Client: The target is the bacterial rod shape-determining protein MreD: MNTSKKENFLANLLILVSVFGRLIPHPANVTPMGAVSLVGGAKLSQFWKWSIPFIALIMSDFLLGVFRQVTPWSYVTPFIYLSFAINIFLGSRIGTEHRYRNLTLFSILGSAQFFVLSNFGVWMQGFLYPKTLTGLMECYTMAIPFLRNSLLGDLCWSLALFTVLSRVQSWVSTKEKIQIASL

The starting minibinder is: SKKEKKKELLEKLEKIKEESPGQLQDPIIKLAIKKVAKIIKDSDDVEEMEEALEKLEKLIIDRQV

Backbone model:
Amino acid sequence: MNTSKKENFLANLLILVSVFGRLIPHPANVTPMGAVSLVGGAKLSQFWKWSIPFIALIMSDFLLGVFRQVTPWSYVTPFIYLSFAINIFLGSRIGTEHRYRNLTLFSILGSAQFFVLSNFGVWMQGFLYPKTLTGLMECYTMAIPFLRNSLLGDLCWSLALFTVLSRVQSWVSTKEKIQIASL
Amino acid sequence: SKKEKKKELLEKLEKIKEESPGQLQDPIIKLAIKKVAKIIKDSDDVEEMEEALEKLEKLIIDRQV
């Protein structure tokens, strides 16, 4: 399997993991979506790093909307999508030096910025909290207890996905070197 | 009737809670459920009740990320 076909296979696998990870029953704030965007930014080509998270988001939003019989998009949605774009960028900055330290740092930063942006969107809806500074502070305050679970979930998913993709890419590179040496 | 419609919408709310067990631990979802239940019980406007349920469903989708 050549490099392009192997990356396409990994891309499809990541899309499936992301979509099913969101659709199946899971603990609160523990989905692979953030980690896929971060690790994709670090490990994948320019096309797939941007394509995978947004294909997965749009497909899973659509499927959840069908299941729940609602249009899935709200005032929160643009903030969520922006947050995933930021995660892709952060992932692209991990590099090859101190990669697990950087992965850990950027996973935490990605969870933090997701917390800020997504809960700002909840406040903007005006349904649960008044559109005042006091309402905004109440929205963030109520969201804090689950930030720890989100951080831990994102970190665990990021470490697992980063390690798996690194192992697969290393295995592919080794097979190509052996094949070339045998010519 | 309005009374039967309110009963139907409260049953729908209970179904939503059954379909979202992991999300019930989210305090924002808990607050949204309480607010929707109050709207269904207190409102005279069926459209307002249905919009509240729709907002809850969308919020659950958004918080599943």

Where do they meet?

Consultant: Binder helix 2 rests on target F127, L128 and M142. Helix 3 passes target R68 and V70, and the binder's tail reaches a hydrophobic pocket lined by I80, F84 and F114. All structures and binding outcomes here are computational estimates, not measurements.

Edited residues are the binder's, and their partners the target's. Each step modifies the current lead, and its edits carry forward only if it ranks better.

Client: What about K35F, K58P and Q64M? K35 and Q64 hydrogen-bond to the target backbone at F127 and R22; K58 touches T71 and S74.

Consultant: Predicted affinity falls sharply, and no reliable binding arrangement emerges. Proline probably disrupts helix 3, though losing two hydrogen-bonding side chains may contribute.

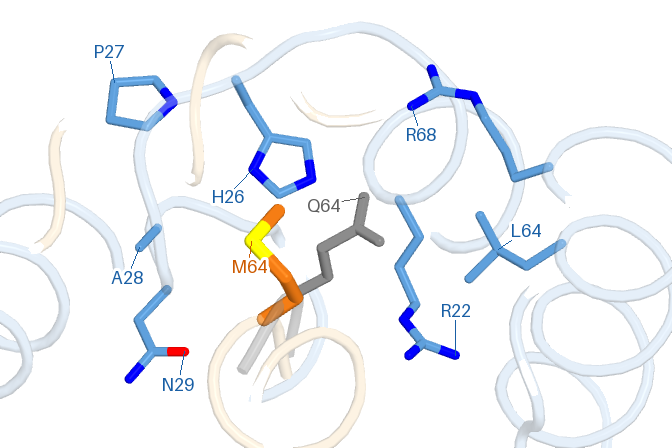
Q64M near target R22 and H26, with the old side chain gray, the new orange and target residues blue. The close-ups each come from a single predicted structure, whose polar contacts are dashed; the text counts only contacts that most of the models share.

Client: And D26F, Q64S and V65L? D26 grazes F146, Q64 bonds to R22, and V65 occupies the pocket.

Consultant: This ranks worse. F26 gains nonpolar contacts and S64 still bonds to R22, but leucine shifts from F84 and F114 toward M33, perhaps fitting less well.

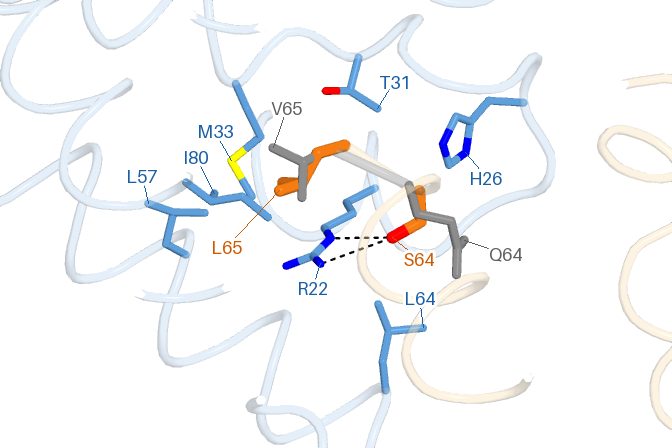
V65L and Q64S beside target R22, M33 and I80.

Client: A32 touches L128, E54 touches V70, and V65 the pocket. What do A32Y, E54Y and V65I do?

Consultant: The ranking holds about level. The tyrosines hydrogen-bond to Q125 and T71, and isoleucine keeps the pocket contacts, so extra bonds bring no evident net gain.

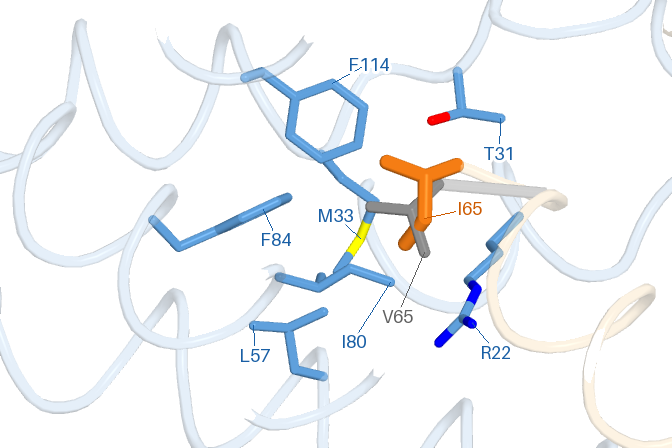
V65I among target I80, F84 and F114.

Client: How about D62R, R63S and V65Q? Just before the pocket's valine, D62 hydrogen-bonds to S74 and R63 to N119.

Consultant: The predicted effect is negative. R62 takes over N119, but the S74 bond disappears, and polar glutamine may suit the greasy pocket poorly.

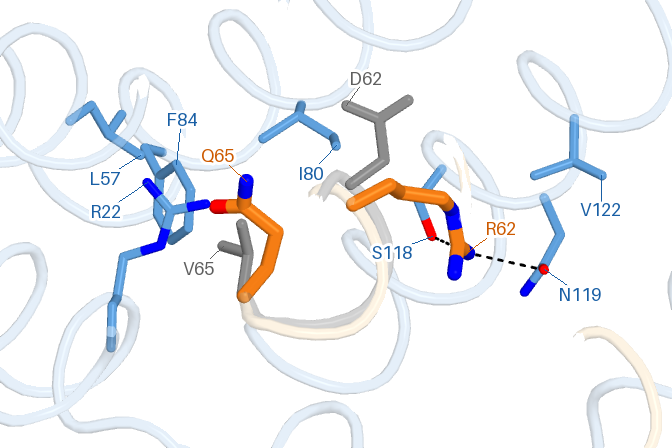
V65Q and D62R near target I80, N119 and V122.

Client: What of E19Q, Q64I and V65W? E19 skims R68, Q64 bonds to R22, and V65 contacts the pocket lining.

Consultant: Predicted affinity is essentially unchanged. Q19's backbone bonds to R68, I64 meets target L64, and tryptophan additionally reaches N29 and M33. The pocket seems to accept bulk without rewarding it.

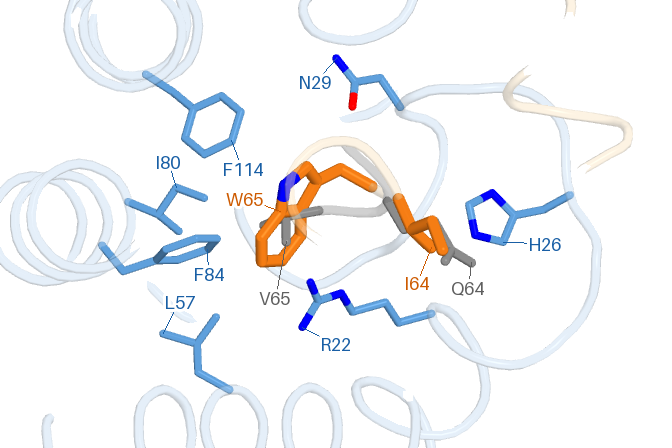
V65W and Q64I beside target R22, N29 and F84.

Client: And S20N, G22M and L31Q? S20 bonds to R68, G22 hardly reaches H26, and L31 lies against L128 and Y129.

Consultant: This comes out ahead in the prediction and becomes the current lead. N20 keeps the R68 bond, M22 covers target P25, H26 and P27, and Q31 hydrogen-bonds to Y129. Burying that loop or giving the tyrosine a polar partner could explain it.

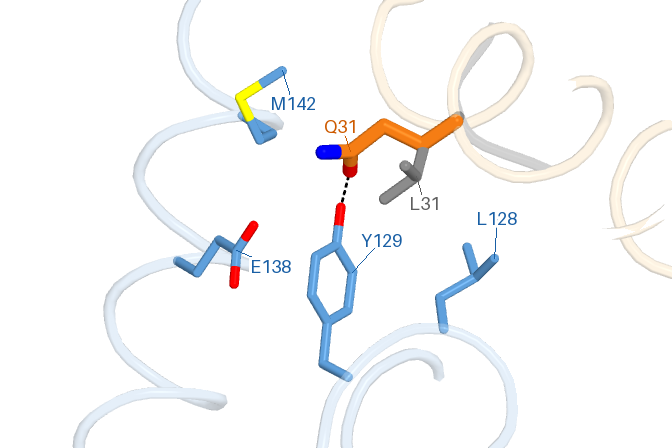
L31Q near target Y129 and M142.

Client: P27 touches M142 and P145, I39 touches F127, and R63 bonds to N119. What follows from P27S, I39E and R63S?

Consultant: Predicted affinity falls. The serines bond to target backbone, but the N119 bond goes, and binder positions 36 and 39 release F127. Reduced hydrophobic cover is one plausible cause.

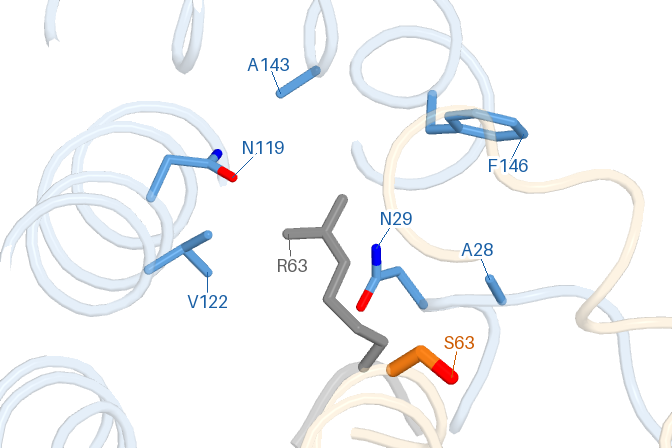
R63S beside target N29 and N119.

Client: What about A32V, K58T and I60V? A32 meets L128, K58 meets V70 and T71, and I60 meets R68.

Consultant: The step ranks worse. V32 keeps L128, but T58 trades V70 for P72, and V60 scarcely reaches R68. The shorter helix 3 side chains may span the gap poorly.

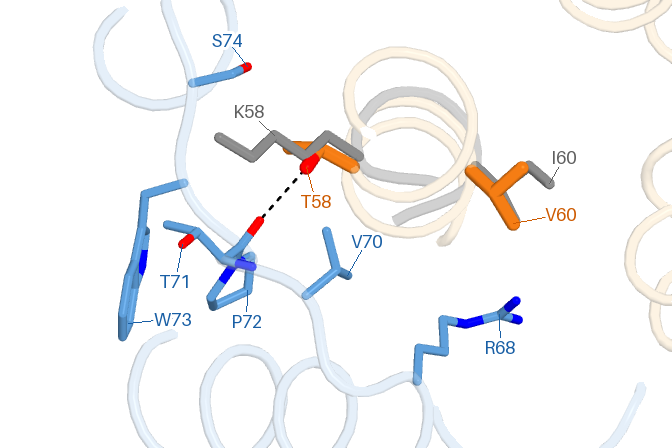
K58T and I60V near target R68, V70 and T71.

Client: And I28F, K55G and I61L? I28 contacts M142 and A143, K55 contacts F127, and I61 nestles among target L64, R68 and P72.

Consultant: The predicted effect is strongly negative, leaving no trustworthy model of the complex. Glycine may destabilize helix 3, or the reshaped hydrophobic residues may clash; their effects are inseparable here.

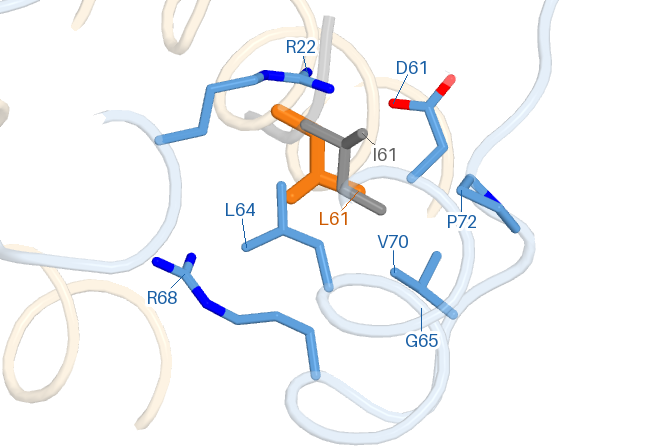
I61L among target L64, R68 and P72.

Client: How do A32V, K55V and R63W fare? The old residues contact L128, F127 and N119, respectively.

Consultant: They come out behind in the prediction. Both valines touch F127 and tryptophan reaches V76, I80 and V122, but hydrogen bonds to N119 and Y129 vanish, possibly outweighing the added packing.

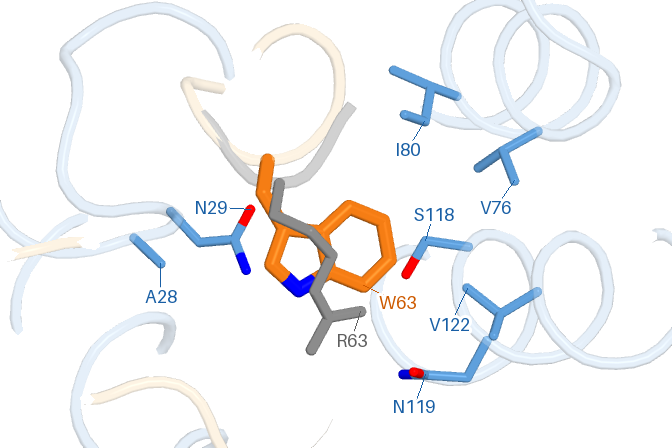
R63W near target V76, N119 and V122.

Client: What about K3E, E57N and V65A? K3 has no stable partner, E57 forms a salt bridge with R68, and V65 sits in the pocket.

Consultant: The predicted effect is neutral. N57 still touches R68 and V70, while A65 loses F114 but retains the backbone bond to target T31. Both the salt bridge and valine's bulk look dispensable.

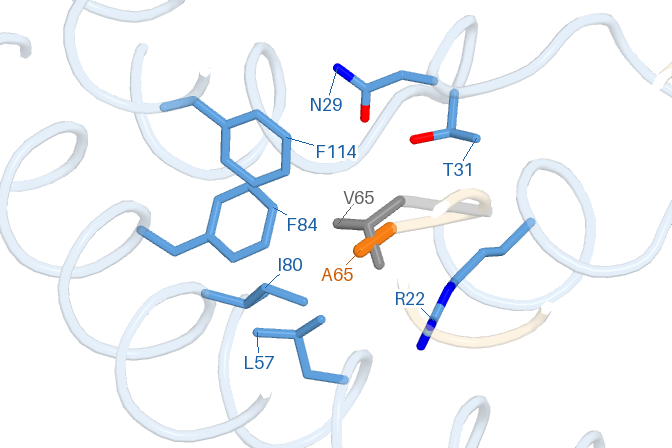
V65A beside target T31, I80 and F84.

Client: And K3E with Q23M and V36A? K3 lacks a partner, Q23 brushes target H26, and V36 leans on F127.

Consultant: It ranks about the same. M23 gains target A28 while A36 nearly loses F127, changes that may cancel.

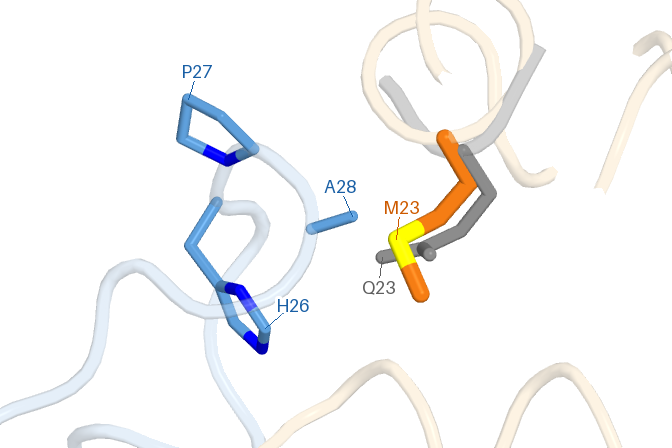
Q23M near target H26 and A28.

Client: What of M22S, A32Y and I61S? M22 covers the target's H26 loop, A32 touches L128, and I61 touches L64, R68 and P72.

Consultant: Here predicted affinity falls. Y32 adds F127, but the serines give up those hydrophobic contacts, with S22 touching target A28 and S61 bonding to target R22. Lost burial is the likely cost.

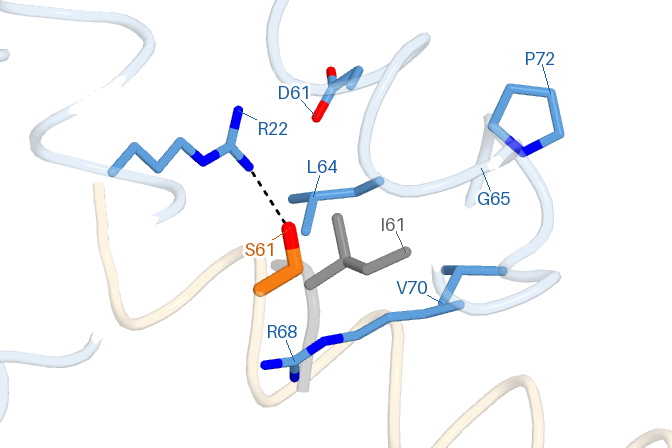
I61S among target R22, L64 and P72.

Client: How about D26E, E57L and V65A? D26 only grazes A28 and F146, E57 pairs with R68, and V65 occupies the pocket.

Consultant: Predicted affinity rises, making this the current lead. The longer E26 settles against A28 and F146, binder L57 lies along R68 and V70, and A65 keeps I80 and F84. Since V65A also appears in a neutral step, the gain may owe more to the other two edits.

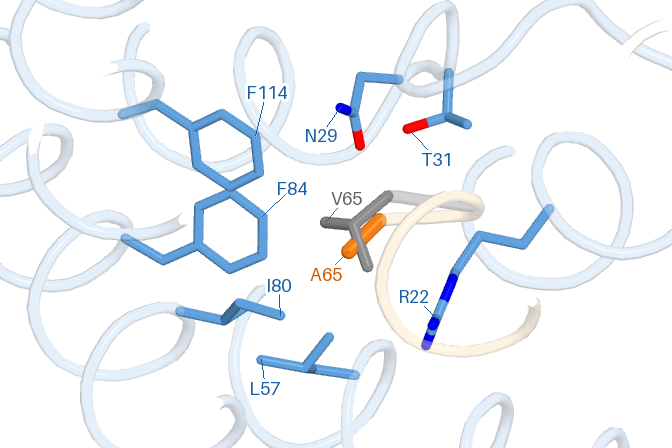
V65A near target I80, F84 and F114.

Client: And M22F, I39T and A65L? M22 rests on the H26 loop, I39 on F127, and A65 on I80 and F84.

Consultant: That ranks worse. F22 keeps the loop contacts, but T39 loses F127 and L65 loses F84 despite reaching F114; either loss could matter.

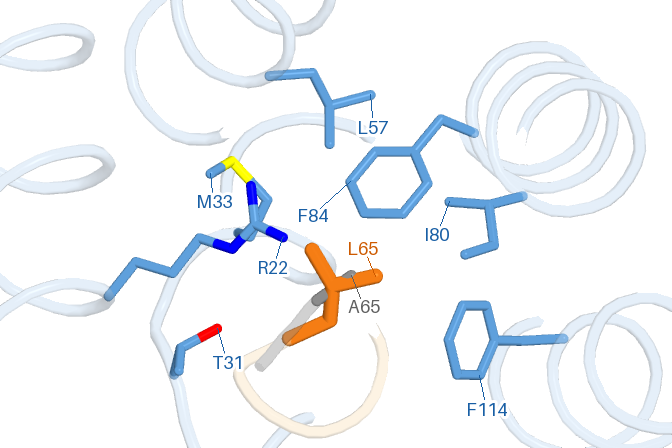
A65L beside target R22, I80 and F114.

Client: Which design is best overall?

Consultant: The one carrying S20N, G22M, D26E, L31Q, E57L and V65A, which ranks far better than the start: SKKEKKKELLEKLEKIKEENPMQLQEPIIKQAIKKVAKIIKDSDDVEEMEEALEKLLKLIIDRQA

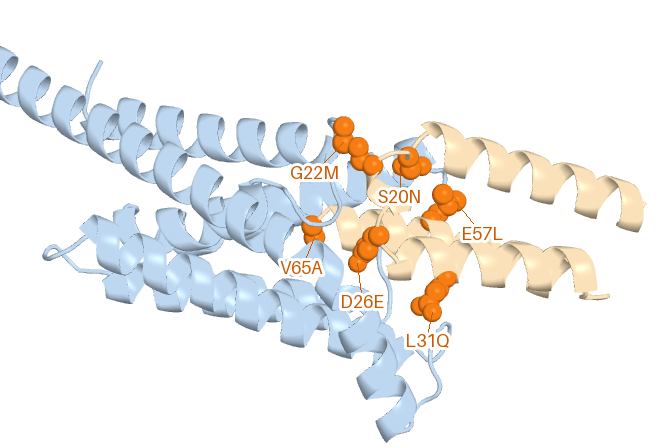
The final complex, target pale blue and binder pale orange, with side chains changed from the start as orange spheres.

Client: So what does this target want?

Consultant: With edits always grouped, individual preferences remain inferences. The predictions favor hydrophobic binder residues on target surfaces: M22 on the H26 loop, I39 on F127, L57 on V70, and I61 among L64, R68 and P72. They favor hydrogen-bonding side chains at binder Q31, K58, D62 and R63, facing Y129, T71, S74 and N119. Position 65 bonds through its backbone, and alanine suffices there.

They disfavor designs that put proline or glycine in helix 3, make position 39 or 61 polar, replace R63, or end in leucine or glutamine.